Interviewer: The target is a DUF4911 domain-containing protein from Geobacteraceae.

Target sequence: MYLTVTRYFRVSRREMVYLKFITEAYEGLLTVSTVDKTGGVVRISYPACSRQDADDLLRALAGEISLVETEPPPARANPIASSDSTMSPS

Starting antibody Fv: VH: EVQLVESGGGLVQPGRSLRLSCTASGFTFSSYRMSWVRQAPGKGLEWVAEITTRMLLYYTEYAESVKGRFTISRDDSKSIVYLQMNSLRTEDTALYYCTRIDKVEIPSLGGSAYYMDVWGKGTTVTVSS VL: DIQMTQSPSSVSASVGDRVTITCRASQSIEIFLNWYQQKPGKAPKLLIYAASSLQSGVPSRFSGSGSGTDFTLTISSLQPEDFASYFCQQRSDVSWTFGGGTKVEME

The predicted pose of the binder on its target:
């Protein structure tokens, strides 16, 4: 059984490079994807069987860089929207 | 009491190599990121290189002007940071400062501010034919 | 690279004057800007970090303000020991950039 743990973190743009470097150095332990580039939110995924190693790494990283766990972003709205550009104040 | 002392500067010909050393004292060296900053005669400050801590696997970064020619490294057991300078050019002539990098978390922004809070007196490198 | 434009390049002032130095970033750096003082023949000294936070041991006549792209260092009442050069500095991602410097000299 291959359950995936998925966690979301806020990390500053200035420290993203460290997260990327570390996750690449630990090849295969973590998968990191950006889900909010402007807000600095990343999704970090790993198999449940790797949880202890992944959590230990993330805890050690959090001592060196600002890595703050956050809630998943809201589900995306319908991606197809036609809009009428008529403006109305209020 | 916190102190950084650079050494290894001198006069060298273009294309040669030189290694700078910076000896740290008065603080827990292994806990701090370290940097080199240079200042050409009569000019402003230019960042050269940075090295992080063991926790970040000694990640390094370089100014574009020195990338591929200079290497920053550290020996935590001796509290020394090094700058290996290869293929030196006349435009590398400067006073080279060793700096300590400290940080503070800014919770409202979800990140850290970094700054160079301790500087050495510098060591002079002159690259001239 | 983020460019830092510092002005003025020099200012002549007298003891007791209010001195204002500005620094502009080519793109937003939020509050991640530092100020350094350098006296002739000496190493730079940190004055202010994170735009407005005063480093320990720095006199309260120094203050910093700004966010985004426009930043200011103010010396509220210039003292004889404040005649020096001042540099702003930013850090984006992993690179550092200094402003060109401002020399504060006696009138």
């Amino acid at each position: 059984m291959y359950l995936t743990v998925t966690r979301y973190f806020r990390v500053s743009r200035r420290e993203m490079v460290y997260l990327k470097f570390i996750t690449e150095a630990y090849e295969g332990l973590l998968t990191v994807s950006t889900v909010d580039k402007t807000g600095g939110v990343v999704r970090i995924s790993y198999p449940a069987c790797s949880r202890q190693d992944a959590d230990d790494l993330l805890r050690a990283l959090a001592g060196e860089i600002s890595l703050v766990e956050t809630e998943p972003p809201p589900a995306r709205a319908n991606p197809i929207a036609s809009s009428d550009s008529t403006m109305s104040p209020s | 009491e916190v102190q950084l002392v650079e050494s290894g500067g001198g006069l060298v010909q273009p294309g040669r190599s030189l290694r700078l050393s910076c000896t740290a004292s008065g603080f827990t060296f292994s806990s701090y990121r370290m940097s080199w900053v240079r200042q050409a005669p009569g000019k402003g400050l230019e960042w050269v290189a940075e090295i992080t801590t063991r926790m970040l696997l000694y990640y390094t970064e370089y100014a574009e002007s020195v990338k591929g020619r200079f290497t920053i490294s550290r020996d935590d057991s001796k509290s020394i940071v090094y700058l290996q300078m290869n293929s030196l050019r006349t435009e590398d002539t400067a006073l080279y400062y060793c700096t300590r990098i400290d940080k503070v978390e800014i919770p409202s922004l979800g990140g850290s501010a970094y700054y160079m809070d301790v500087w050495g007196k510098g060591t002079t490198v002159t690259v001239s034919s | 690279d983020i460019q830092m434009t510092q002005s003025p390049s020099s200012v002549s002032a007298s003891v007791g004057d209010r001195v204002t130095i500005t620094c502009r970033a080519s793109q937003s750096i939020e509050i991640f800007l530092n100020w350094y003082q350098q006296k002739p023949g000496k190493a730079p000294k940190l004055l202010i970090y994170a735009a407005s936070s005063l480093q320990s041991g720095v006199p309260s006549r120094f203050s910093g303000s700004g966010s985004g792209t426009d930043f200011t260092l103010t010396i509220s009442s210039l003292q004889p020991e404040d005649f020096a050069s001042y540099f702003c500095q930013q850090r984006s991602d992993v690179s550092w950039t200094f402003g060109g410097g401002t020399k504060v000299e006696m009138e």

Designer: Every structure and every gain, loss or tie here is computed rather than measured.

Interviewer: Numbering sequentially along each chain, with H: for heavy, L: for light and no prefix for the target, what do H:L56→W and H:G111→K do together?

Designer: H:L56 rests against Y18, E64 and I65, while H:G111 grazes S12, E15 and S66. The pair is predicted to weaken binding. No reliable pose emerges; both edits add bulk, but neither can be blamed alone.

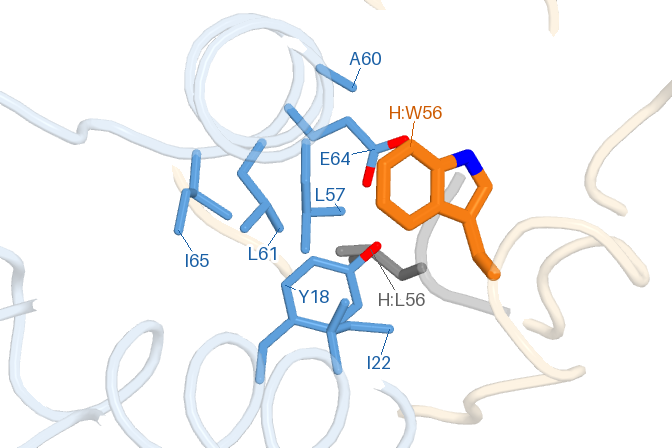
H:L56→W near target Y18, E64 and I65, with the old side chain gray, the new one orange and target residues blue. Only one of the repeated predictions is pictured each time, with dashes for its possible hydrogen bonds; the description keeps to bonds found in a majority of the models.

Interviewer: What about H:L57→V?

Designer: H:L57 touches I22 on a target helix. The mutant scores below the starting design. Its placement is uncertain, but the shorter valine may struggle to reach I22.

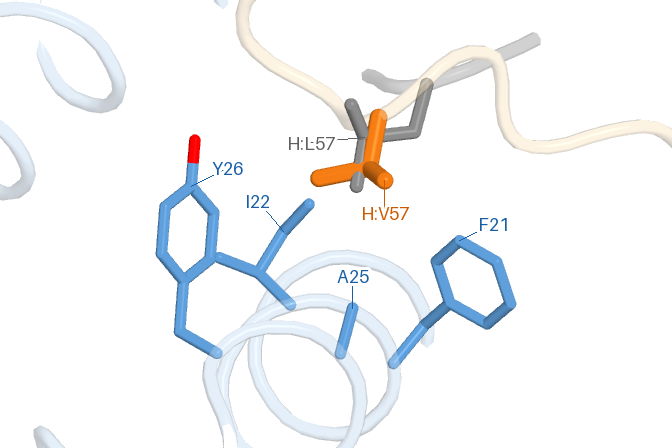
H:L57→V beside target F21, I22, A25 and Y26.

Interviewer: And H:Y59→L with L:D93→E?

Designer: H:Y59 covers V17, Y18 and F21, a hydrophobic patch on that helix, and L:D93 brushes R14. Computed binding goes down. Without a dependable structure, the contacts cannot say which edit is responsible.

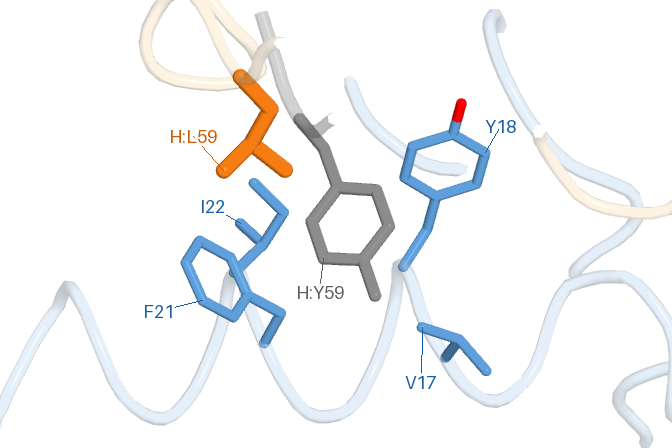
H:Y59→L with target V17, Y18, F21 and I22.

Interviewer: How does H:L56→F fare?

Designer: This replaces the leucine lying against Y18, E64 and I65, and is computed to be unfavorable. The pose is unresolved. Phenylalanine is also hydrophobic, so the trouble may be its larger, rigid ring.

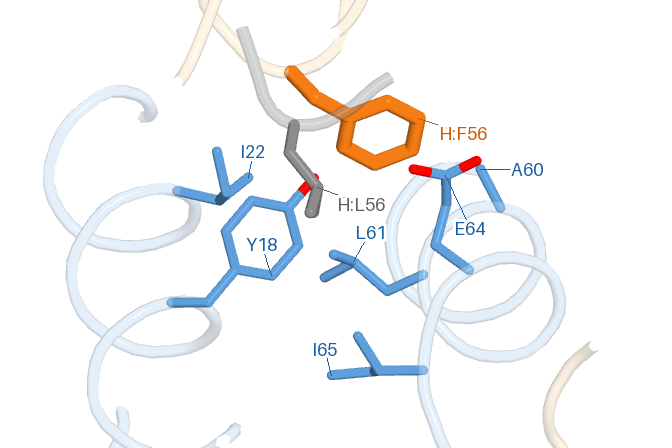
H:L56→F among target Y18, I22, E64 and I65.

Interviewer: Suppose H:L57→I comes with L:V94→D?

Designer: H:L57 meets I22, and L:V94 meets V17. This mutant is expected to be a weaker binder than the start. There is no trustworthy pose, though altered branching near I22 or a charge beside the nonpolar V17 could each be costly.

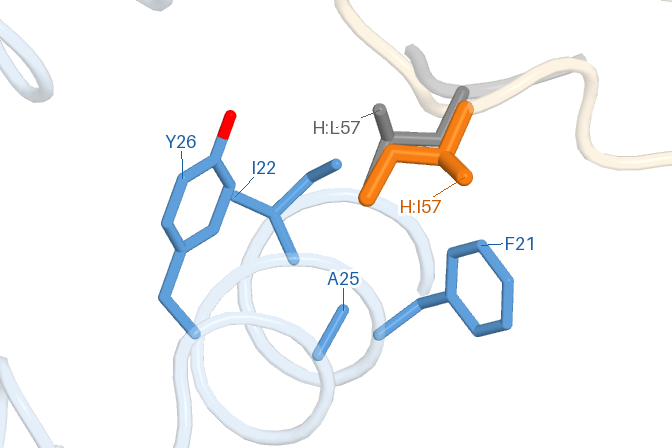
H:L57→I near target F21, I22, A25 and Y26.

Interviewer: What happens with H:R33→I and H:M55→Y?

Designer: H:R33 lies against Y18, hydrogen-bonds to it and forms a salt bridge with E64. H:M55 contacts A60 and E64. The pair is predicted to strengthen binding, making this the best design so far.

H:I33 only skims Y18, H:Y55 rests on E64, and H:T53 loses its hydrogen bond to E64. These contacts don't explain the gain. Burying charged groups costs them their surrounding water, so the salt bridge may have been worth little, but neither edit is isolated.

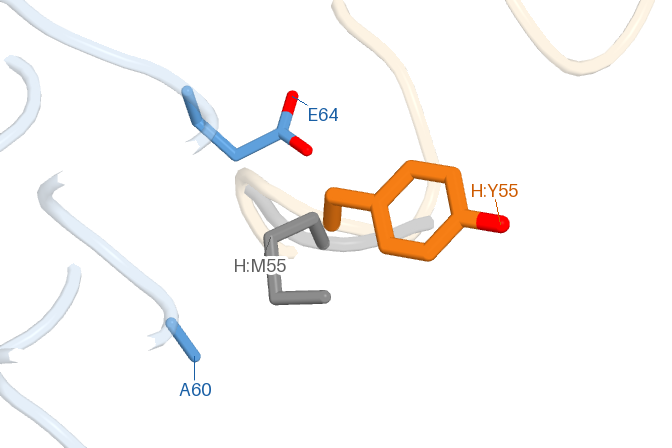
H:M55→Y beside target A60 and E64.

Interviewer: With those two carried forward, what does H:Y59→H do?

Designer: The tyrosine spans V17, Y18 and F21. With histidine, computed binding goes down, and no pose is convincing. A smaller, more polar ring probably suits that patch less well.

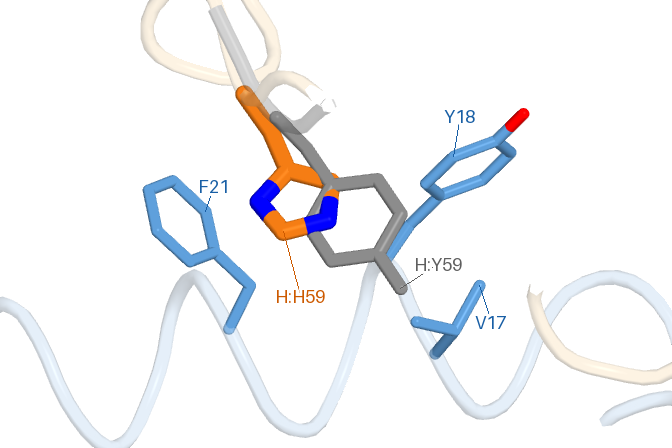
H:Y59→H with target V17, Y18 and F21.

Interviewer: And H:I33→F?

Designer: The isoleucine has only glancing contact with Y18. Predicted binding is essentially unchanged, so H:I33 stays. Phenylalanine does settle against Y18, but fuller contact brings no evident benefit.

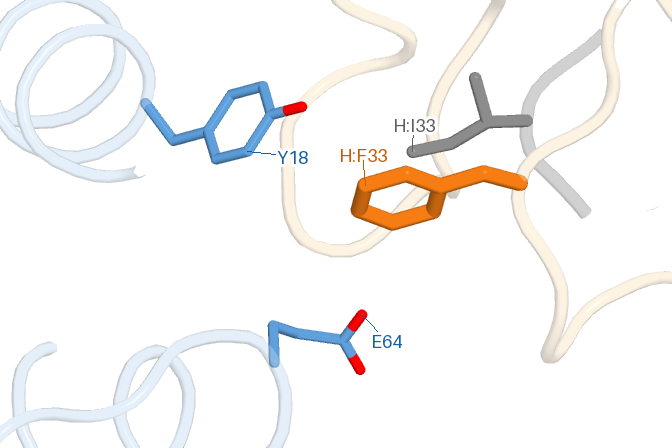
H:I33→F near target Y18 and E64.

Interviewer: What about H:Y114→L, in CDR-H3?

Designer: H:Y114 lies against E15 and Y18 and hydrogen-bonds to E15. The mutant scores below the best design so far. Its geometry is uncertain, but leucine lacks both the ring and the hydroxyl, which plausibly accounts for the loss.

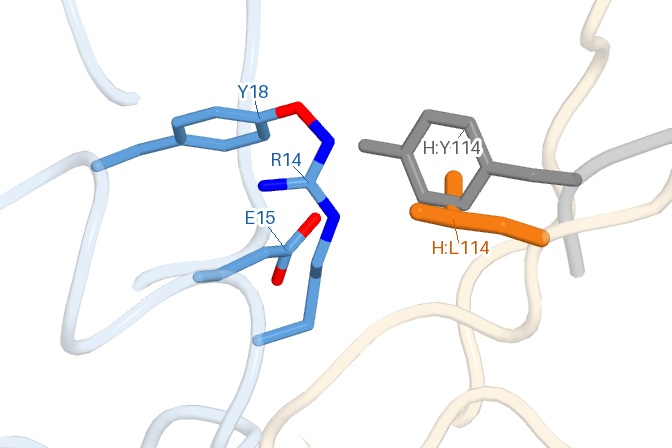
H:Y114→L beside target R14, E15 and Y18.

Interviewer: How does H:L56→W do by itself?

Designer: The leucine now touches Y18 and I22. Tryptophan is predicted to weaken binding. The antibody adopts a different pose, with H:W56 against V41, T70 and P73. Together with the phenylalanine result, this suggests the original site accommodates large rings poorly.

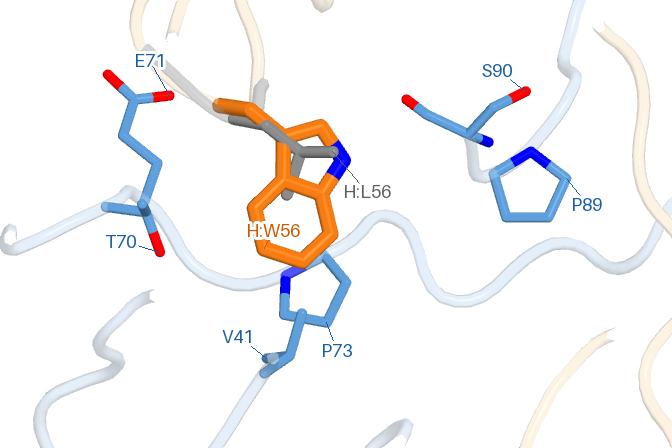
H:L56→W near target V41, T70 and P73, with the old binder overlaid on the mutant's pose.

Interviewer: And H:Y59→W?

Designer: This again replaces the tyrosine over V17, Y18 and F21. The mutant is expected to be a much weaker binder, and it cannot be placed reliably. Since histidine also loses, aromatic character alone seems insufficient; shape probably matters.

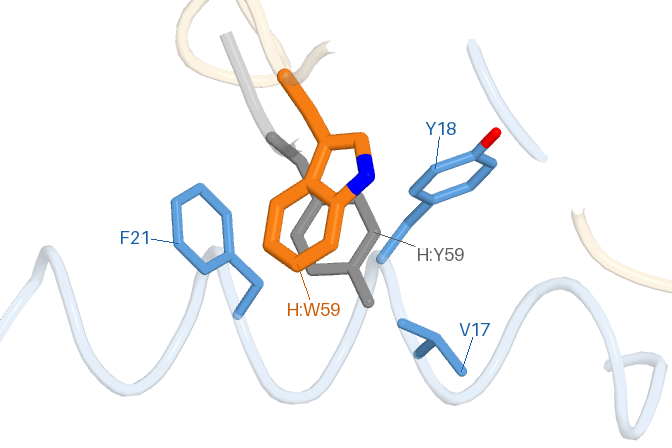
H:Y59→W with target V17, Y18 and F21.

Interviewer: What does L:V94→F do?

Designer: This CDR-L3 valine sits against V17. The edit is computed to be unfavorable. Phenylalanine still contacts V17, and the backbone of L:I29 gains a hydrogen bond to R14, so the contacts leave the loss unexplained.

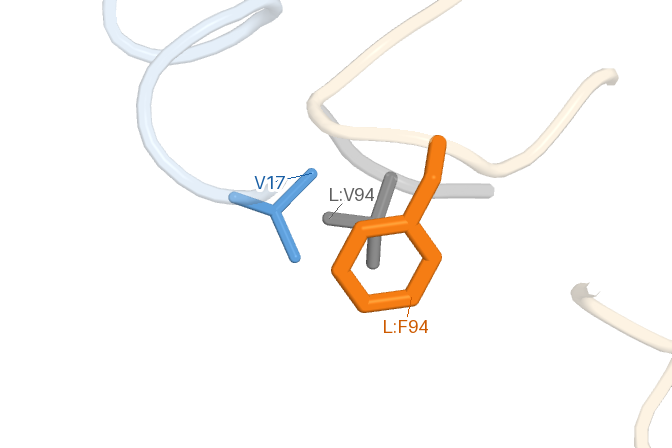
L:V94→F beside target V17.

Interviewer: What about H:Y59→M, H:E105→T and L:F32→W together?

Designer: H:Y59 covers the hydrophobic patch, H:E105 just reaches S66, and L:F32 grazes R14. Computed binding goes up, and all three edits enter the best design so far.

H:M59 keeps V17, Y18 and F21, H:T105 sits more fully against S66, and L:W32 still only brushes R14. Flexible methionine may mold to the patch, and compact threonine may fit the target loop better, but the credit cannot be divided.

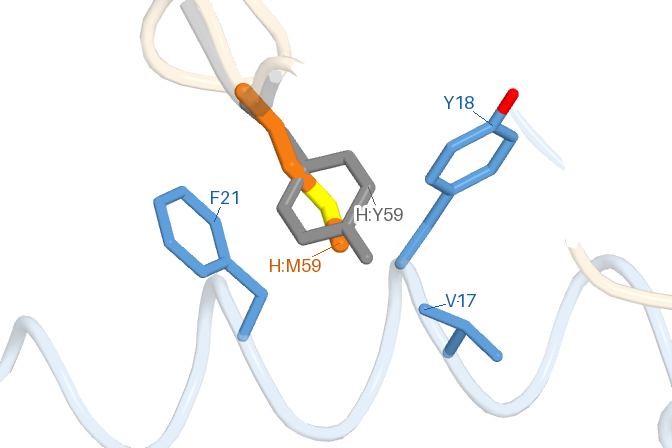
H:Y59→M with target V17, Y18 and F21.

Interviewer: On that background, how does H:I33→F fare?

Designer: The isoleucine still only skims Y18. This time the mutant scores below the best design so far. H:F33 and L:V94 contact Y18, H:T53 regains its hydrogen bond to E64, and H:K103 leans on E64. However, H:Y114 loses its packing with R14 and Y18, as does L:R91 with R14. The ring helps in neither background, perhaps because neighboring adjustments offset what it adds.

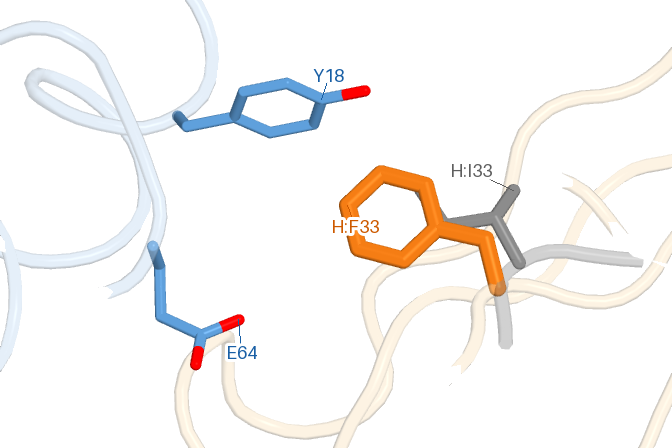
H:I33→F beside target Y18 and E64.

Interviewer: And L:R91→G?

Designer: L:R91 hydrogen-bonds to Y18 and, through its backbone, to R14. It also presses against R14, bringing two positive charges together. Glycine is predicted to strengthen binding greatly, and is kept.

The backbone hydrogen bond survives, H:E50 gains a salt bridge with R14, L:D93 contacts R13 and L:V94 contacts R14, while H:L56 loses touch with E64. Removing the side chain probably relieves repulsion and lets R14 reach an acidic partner.

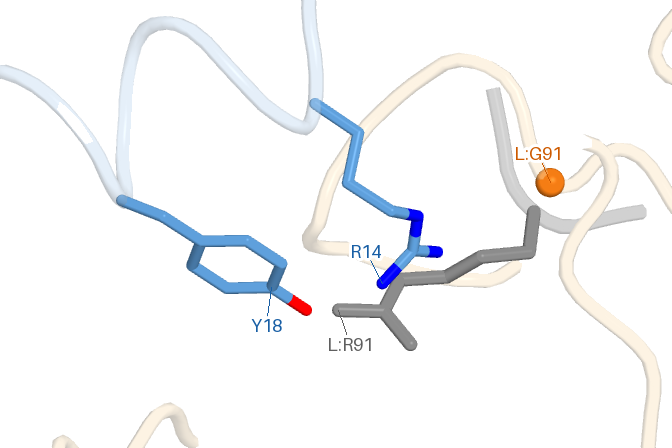
L:R91→G near target R14 and Y18.

Interviewer: Which design comes out best overall?

Designer: The one carrying H:R33→I, H:M55→Y, H:Y59→M, H:E105→T, L:F32→W and L:R91→G. It is expected to be a far stronger binder than the start, and its interface is modelled with confidence.

Final sequence: VH: EVQLVESGGGLVQPGRSLRLSCTASGFTFSSYIMSWVRQAPGKGLEWVAEITTRYLLYMTEYAESVKGRFTISRDDSKSIVYLQMNSLRTEDTALYYCTRIDKVTIPSLGGSAYYMDVWGKGTTVTVSS VL: DIQMTQSPSSVSASVGDRVTITCRASQSIEIWLNWYQQKPGKAPKLLIYAASSLQSGVPSRFSGSGSGTDFTLTISSLQPEDFASYFCQQGSDVSWTFGGGTKVEME

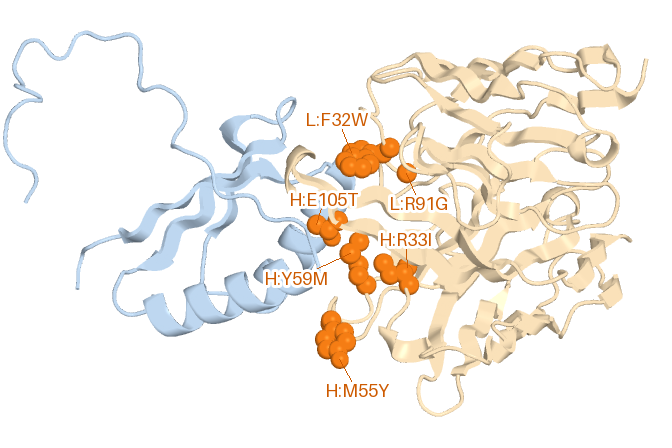
The whole final complex, with the target pale blue, the binder pale orange and side chains that differ from the start as orange spheres.

Interviewer: So what does this target want from a binder?

Designer: Most clearly, the predictions favor room and an opposite charge for R14: glycine at L:91, an acid at H:50, and L:V94 and L:W96 alongside.

They favor covering V17, Y18, F21 and I22 with medium-sized hydrophobic side chains, namely H:I33, H:L56, H:L57 and H:M59. Around that patch, H:Y114 and H:S112 hydrogen-bond to E15, H:Y55 and H:K103 meet E64, and H:T105 meets S66. The edits kept at H:33, H:55, H:59, H:105 and L:32 are supported only in combination.

The predictions argue against a positive charge beside R14, large rings at H:56 or L:94, histidine or tryptophan at H:59, shortening H:L57, and trading H:Y114 for leucine. Phenylalanine at H:33 is at best neutral, despite its added contact.